# Mutating a nanobody against a Lachnospiraceae nucleotidyltransferase domain

The target was a polymerase beta nucleotidyltransferase domain-containing protein from Lachnospiraceae, possibly represented here by a single domain. The binding site lay mainly on a helix near its N-terminus and the loop that follows.

Target sequence: MRTMQLSELQLPERFAKKLRQDMTYLLSYKDIEIKQIILFGSCARGDCKVTSDLDILLITKESIQRQIRGDIASELEEELDQVRTDVVFYSEPIFEQSDSLFIKQVRKDGIIIYNQEGDGGEYHATK

Starting nanobody (VHH) sequence: QVQLQESGGGLVQPGGSLRLSCAASGRTSSIAGTSWFRQAPGKEREFVAVAVFNNNFIFYADSVQGRFTVSRDDAKNTVYLQMNSLKPEDTAVYYCAINRLRPRRPFKEYWGQGTQVTVSA

Folding the sequences together gives this model.
Amino acid sequence: MRTMQLSELQLPERFAKKLRQDMTYLLSYKDIEIKQIILFGSCARGDCKVTSDLDILLITKESIQRQIRGDIASELEEELDQVRTDVVFYSEPIFEQSDSLFIKQVRKDGIIIYNQEGDGGEYHATK
Amino acid sequence: QVQLQESGGGLVQPGGSLRLSCAASGRTSSIAGTSWFRQAPGKEREFVAVAVFNNNFIFYADSVQGRFTVSRDDAKNTVYLQMNSLKPEDTAVYYCAINRLRPRRPFKEYWGQGTQVTVSA
């Protein structure tokens, strides 16, 4: 599975804008520990159409409460320039153990766009 | 409940530098991230940078990558935008926005009043 920074994704501008807003929202959420955020679906395959949604997999250290999942899903579903984001939730242990067809497809086509354990110790390419 | 004040704008020659400040006051304990946007006359507001410091997530627009740097003074609740190698295209009103997040509450952005940056040959 590839890892790419948001600036490296070749998304149409309105999708890139929505995804940036989504990432800012998710990473600002203080009551959950996010391990990874994975872009999947048509936009990860480079097949983003006018009517496409963004699809992300949110991997957390532990399972999160249903109400918190609902709040996050509702926020991401809010349109920005006619773009919505669908989210699927996994805890890290469940994601690592899963052999489902869905997870196999995500491992094949997904793009890691956030990883808590990033390599250089700094997520950001500042001078 | 949160007040933002941008400062540090001004007139500068191409190739010059400016440091913008975004000072937050009021109820600042819920601030998770800070964004910078800019708007030139007759254009739509444009994203410049975002920082979510607790997650080490900082992201820059392509047009400013490598020239602009976001940093924070934790003691002062102040975020800075260091702008180097300025170009006439950077001329705009610059706004900071904060990202407040509370559990089970909608995402909210709060905006400052803006500070003018003019880069003229």

Numbering is sequential along each chain and follows no antibody scheme. All structures and outcomes were computed, and none was measured in a laboratory.

In the starting model, the binder's CDR2 lay against target L6, M23, T24 and L27 and reached the C-terminal tail. CDR1 met target S28 and K30, while CDR3 covered target Y25 and Y29. A script chose the mutations, all in the binder, and applied each set to the best design so far.

## 1. A32K/F57V/F107W

Binder A32 rested on target S28, F57 on target L6, M23, L27 and Y123, and F107 on target Y25. The binder bearing A32K/F57V/F107W was predicted to bind worse than the starting design, and was dropped. It could not be placed reliably on the target. Resizing three packed side chains at once may have spoiled the fit, but none could be blamed individually.

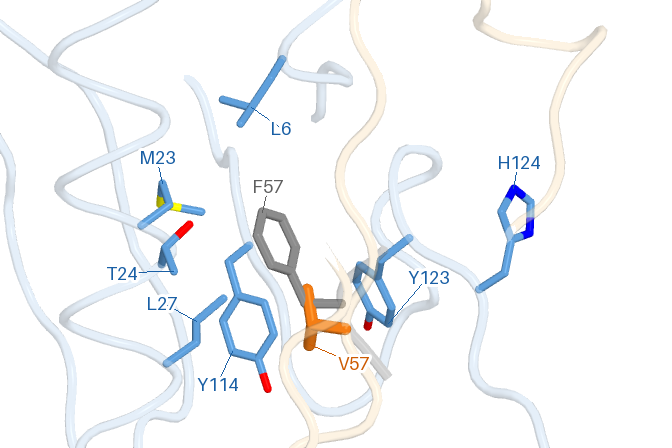
F57V is shown near target M23, L27 and Y123, with the old side chain gray, the new one orange and target residues blue. Only one of the repeated predictions is pictured each time, with dashes for its possible hydrogen bonds; only those that persist from model to model count as bonds in the text.

## 2. R104S/P106R

In CDR3, binder R104 grazed target D71 and P106 grazed target E75. The mutant's predicted affinity stayed about level with the starting design, which was retained. The pose shifted, S104 found no lasting partner, and R106 only brushed target E75. Moving an arginine along the loop apparently traded one marginal approach to an acidic residue for another.

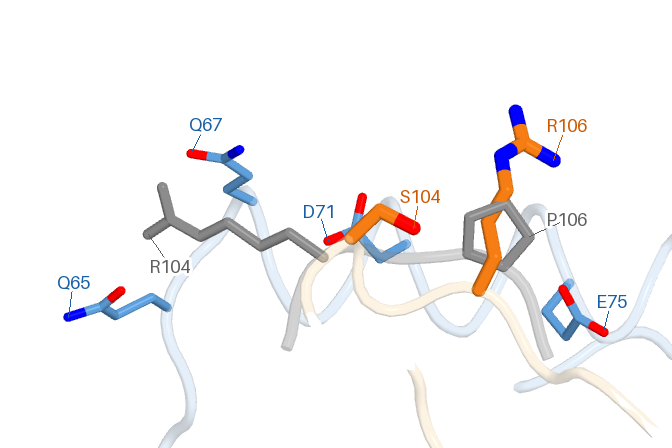
R104S and P106R are shown with target Q67, D71 and E75.

## 3. N56Y/F57L/L101V

Binder N56 skimmed target Y123, F57 covered the hydrophobic patch around target M23 and L27, and L101 lay on target Y29. The prediction put N56Y/F57L/L101V behind the starting design, and it was discarded. No dependable pose emerged. Smaller side chains at 57 and 101 may have weakened packing in both loops, although the added tyrosine could also have interfered.

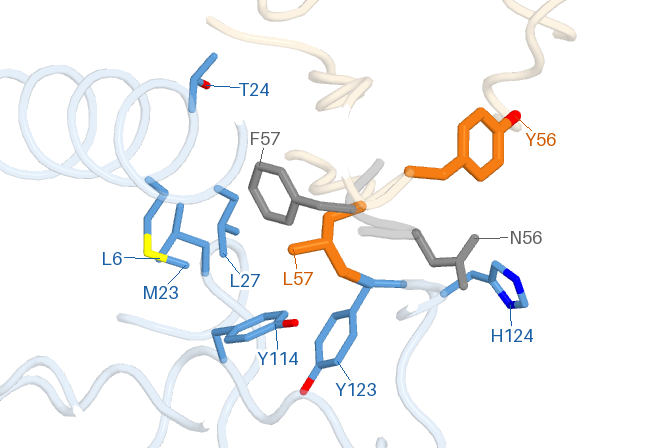
N56Y and F57L are shown with target L6, M23, L27 and Y123.

## 4. F57S/F107T

The aromatic rings of binder F57 and F107 covered the target's L27 patch and Y25, respectively. The computed verdict on F57S/F107T was reduced binding, so the starting design stood. The binder's placement was again uncertain. Small polar side chains probably buried too little of these nonpolar surfaces, though the two effects were not separated.

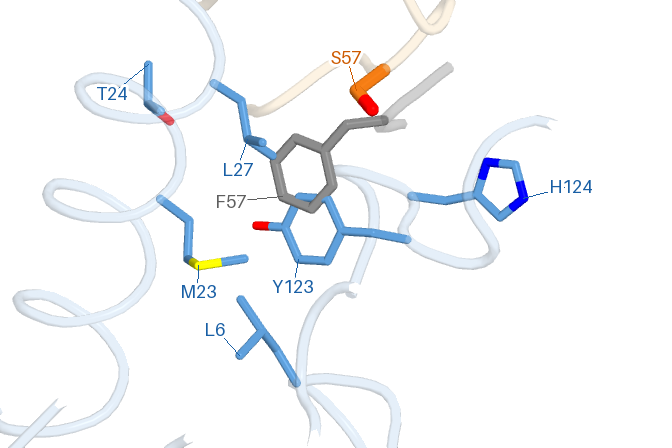
F57S is shown with target L6, M23, L27 and Y123.

## 5. N54L/N55R/N56D/L101M

Binder N54 had no stable partner, N55 lay against target L27, N56 skimmed target Y123, and L101 rested on target Y29. The mutant was predicted to hold the target better than the starting design and became the best design so far.

In a shifted pose, R55 still packed on target L27 and also hydrogen-bonded to the backbone of target L27, Y29 and I32. Arginine suits such a spot, where a helix ends, because its guanidinium group can donate to several exposed carbonyls. L54 packed against target S28 and K30, M101 met target Y25, and D56 remained peripheral. Binder Q65 lost its hydrogen bond to target A125. The gain belonged to the four mutations jointly.

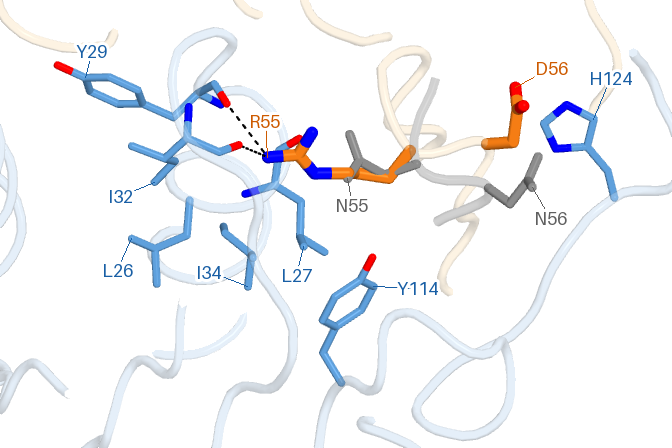
N55R and N56D are shown with target L27, Y29, I32 and H124.

## 6. R55F

Binder R55 linked the backbone of target L27, Y29 and I32. With R55F, predicted affinity sank far below the best design so far, and arginine was kept. The mutant had no reliable pose. Phenylalanine offers bulk but no side-chain hydrogen-bond donor, so this lone mutation suggested that the backbone bonds anchored the interface.

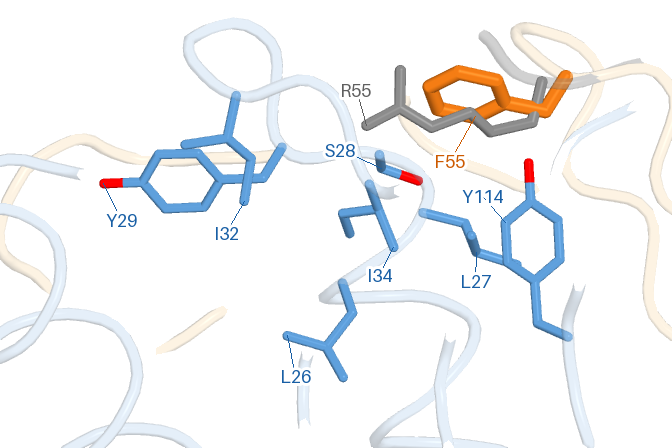
R55F is shown with target L27, Y29, I32 and I34.

## 7. R105K

Binder R105 made only glancing contact with target E75. R105K came out ahead of the best design so far in the prediction and was carried forward. K105 kept the positive charge and the same faint contact, while binder F57 lost its packing on target Y123. The contacts did not explain the gain.

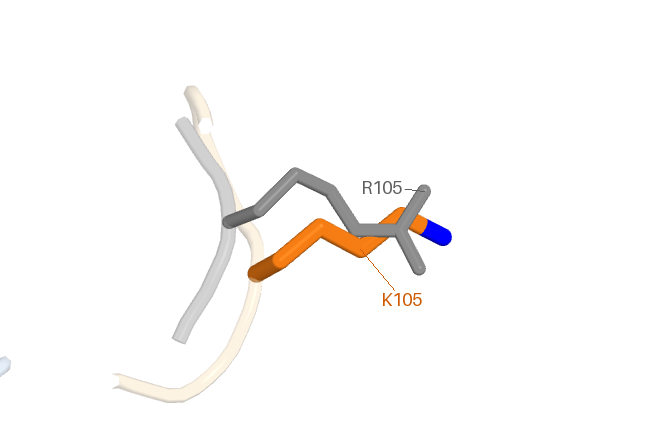
R105K is shown, with no target residue close enough to be drawn.

## 8. V52I/I58T/P106R

Binder V52 sat against target T24, L27 and S28, I58 brushed target A125 and T126, and P106 brushed target E75. The modelled verdict was weaker binding than the best design so far, and the mutant was dropped. R106 formed a salt bridge with target E78, and T58 stayed marginal. However, I52 lost target S28 and binder F57 lost target M23. Looser CDR2 packing may have outweighed the new charge pair.

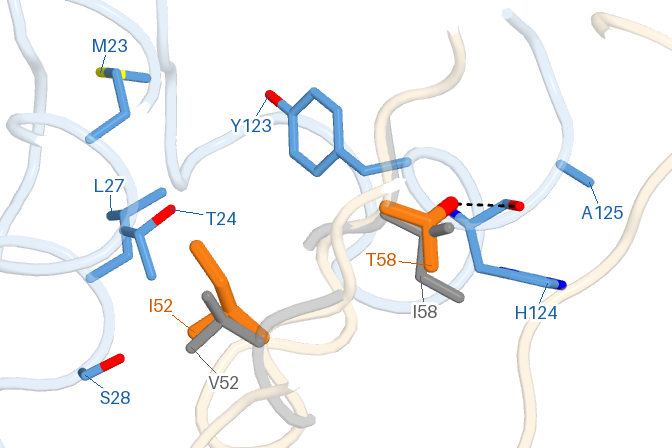
V52I and I58T are shown with target T24, L27, S28 and H124.

## 9. V50L/R104H/F107I

Binder V50 grazed target T24, and R104 grazed target Q67. F107 packed on target T24, Y25 and E75, with a backbone hydrogen bond to E75. The binder bearing V50L/R104H/F107I was expected to bind less well than the best design so far and was set aside. L50 reached target R20, H104 had no stable partner, and I107 retained only target Y25. The reduced coverage at 107 may have contributed, but it was not tested alone.

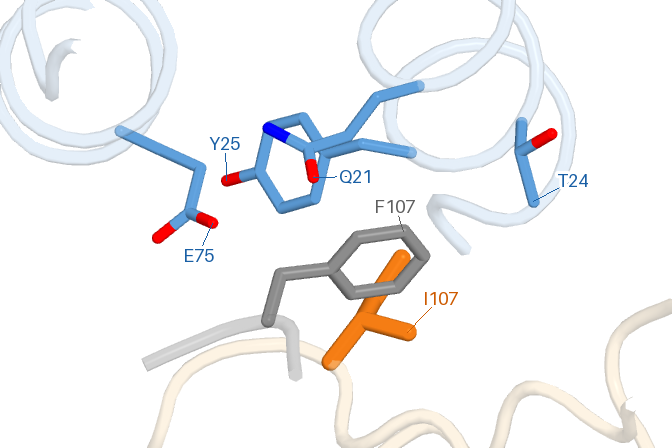
F107I is shown with target Q21, T24, Y25 and E75.

## 10. F57V/P106R

Binder F57 now packed on target M23 and L27, and P106 still skimmed target E75. The mutant's predicted affinity rose above the best design so far, and both mutations were kept.

V57 packed on target L27 and Y123, while binder F59 moved from target S7 and R20 onto M23 and L27. R106 only brushed target E75 and E78, and binder K105 gained target Y29. The smaller valine may have let F59 take over the hydrophobic patch. Both mutations had appeared in mutants predicted to be weaker, so their value probably depended on the surrounding sequence.

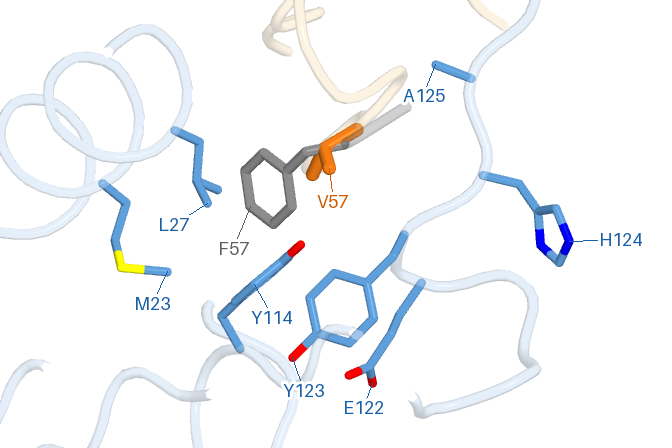
F57V is shown with target M23, L27, Y123 and H124.

## 11. I31T/I58T/N99Y

Binder I31 had no lasting contact, I58 lay on target H124, and N99 grazed target T24. The prediction placed I31T/I58T/N99Y ahead of the best design so far, which it replaced.

Y99 hydrogen-bonded to target S28, whereas neither threonine held a contact. Binder V50 gained target R20 and T24, and F59 gained target T24, while F107 came away from the helix. A closer fit of CDR2 may have helped, but no mutation could be credited alone.

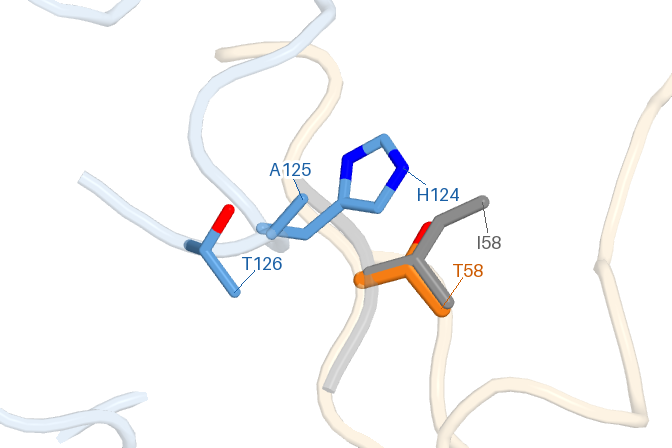
I58T is shown with target H124, A125 and T126.

## 12. R55L

Besides its backbone hydrogen bonds, binder R55 now packed on target L27 and I34. The computed verdict on R55L was greatly reduced binding relative to the best design so far, and arginine stayed. L55 retained only packing on target L27, and binder V50 and V57 lost contacts with the helix. As with phenylalanine, nonpolar contact apparently could not replace the arginine's hydrogen bonds.

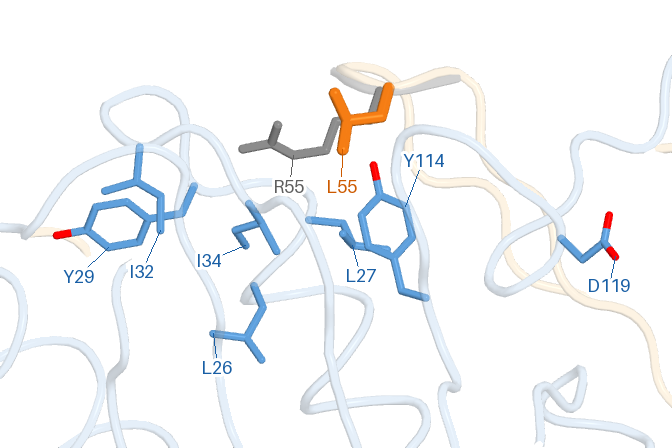
R55L is shown with target L27, Y29, I32 and I34.

## 13. A32T/Y99L/R104H

Binder A32 brushed target S28, to which Y99 was hydrogen-bonded. R104 formed a salt bridge with target D71, packed on target Y29 and made a backbone hydrogen bond to target Y25. The mutant was predicted to bind about as well as the best design so far and was not adopted.

T32 and L99 made only faint contacts, and H104 merely packed on target D71. Binder R55 gained contacts with target D119 and G120. Either the lost polar bonds mattered little or gains elsewhere offset them.

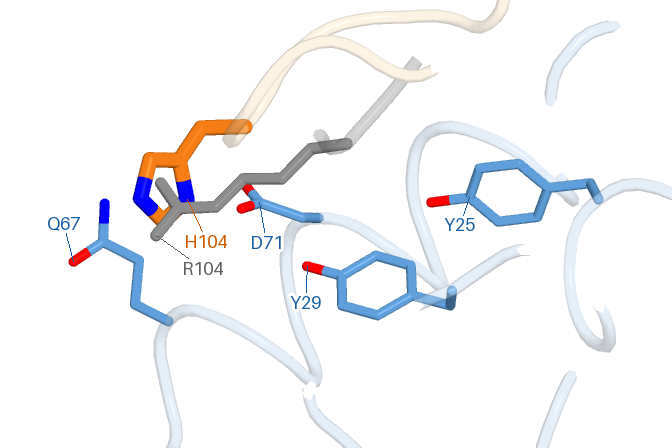
R104H is shown with target Y25, Y29, Q67 and D71.

## 14. A32V/F107L

Binder A32 lightly touched target S28, and F107 no longer had a stable partner. Predicted affinity for A32V/F107L fell below the best design so far, and it was discarded. V32 packed on target S28 and L107 on target T24 and Y25, but binder V50 and F59 lost target T24. The new packing may have come at the expense of CDR2's fit.

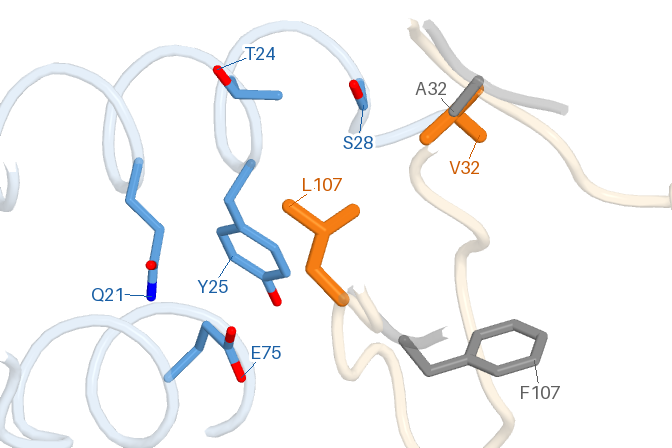
A32V and F107L are shown with target T24, Y25 and S28.

## 15. V52L/D56L/P103I/K105D

Binder V52 packed on target T24, L27 and S28, while D56 and P103 grazed target H124 and Y29, respectively. K105 formed salt bridges with target E75 and E78. The mutant finished far behind the best design so far in the prediction and was dropped.

The pose shifted. L52 kept only target T24, L56 met target Y123, I103 skirted the target's glutamates, and D105 had no lasting contact. Repulsion between aspartate and those glutamates and poorer packing at 52 were both plausible causes.

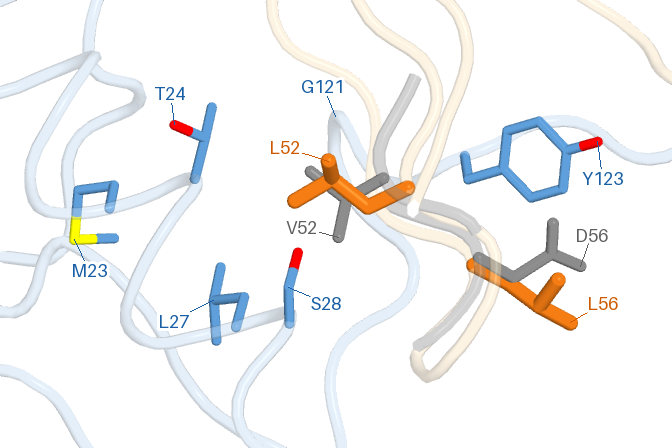
V52L and D56L are shown with target T24, L27, S28 and Y123.

## 16. V52I/F107L

Binder V52 lay against target T24, L27 and S28, and F107 had no steady partner. The modelled verdict was essentially unchanged binding, so the best design so far remained. I52 preserved valine's contacts, and L107 stayed unengaged. F107L therefore seemed tolerable, casting more suspicion on A32V in mutant 14. Binder V50 and F59 lost target T24 here too, so that loss alone could not explain the earlier decline.

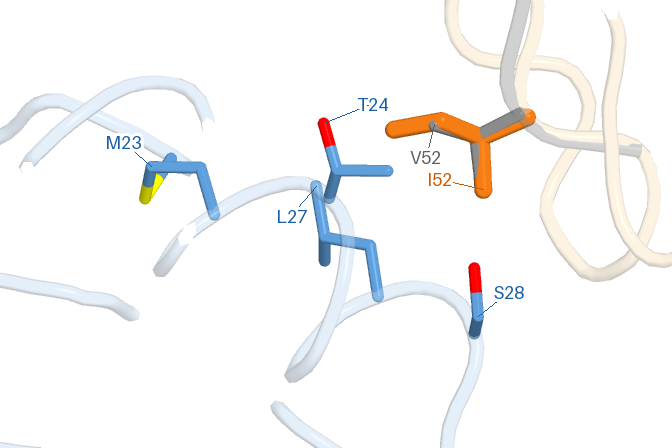
V52I is shown with target M23, T24, L27 and S28.

## The final design

The best design overall was mutant 11, carrying I31T/N54L/N55R/N56D/F57V/I58T/N99Y/L101M/R105K/P106R. It was predicted to bind far better than the starting nanobody, with a confidently modelled interface.

Final sequence: QVQLQESGGGLVQPGGSLRLSCAASGRTSSTAGTSWFRQAPGKEREFVAVAVFLRDVTFYADSVQGRFTVSRDDAKNTVYLQMNSLKPEDTAVYYCAIYRMRPRKRFKEYWGQGTQVTVSA

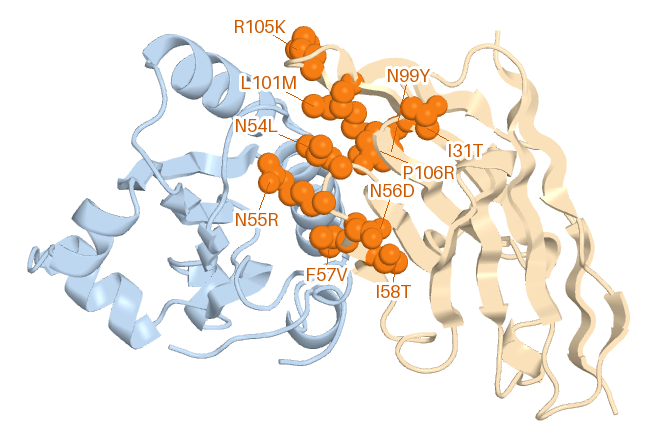
The final complex is shown with the target pale blue, the binder pale orange and side chains that differ from the start as orange spheres.

## What the predictions favored

The clearest preference was for arginine at binder position 55, hydrogen-bonding to the backbone of target L27, Y29 and I32. Both nonpolar replacements, each made alone, caused large predicted losses.

Around this anchor, the predictions favored nonpolar side chains along the target's R20 to S28 helix and the adjoining loop: binder V50, V52, L54, V57, F59 and M101. Isoleucine was tolerated at 52 in one combination, and valine served at 57 once F59 covered target M23 and L27.

In CDR3, positive charge suited the target's acidic side, with binder K105 pairing with target E75 and E78, and R104 with target D71. R104 and the hydrogen bond from binder Y99 to target S28 nevertheless appeared replaceable, and the need for binder F107 seemed to fade as the interface changed.

Beyond preserving R55, the predictions suggested avoiding an acidic residue at 105, leucine at 52, and valine or lysine at 32, although each was seen only alongside other mutations.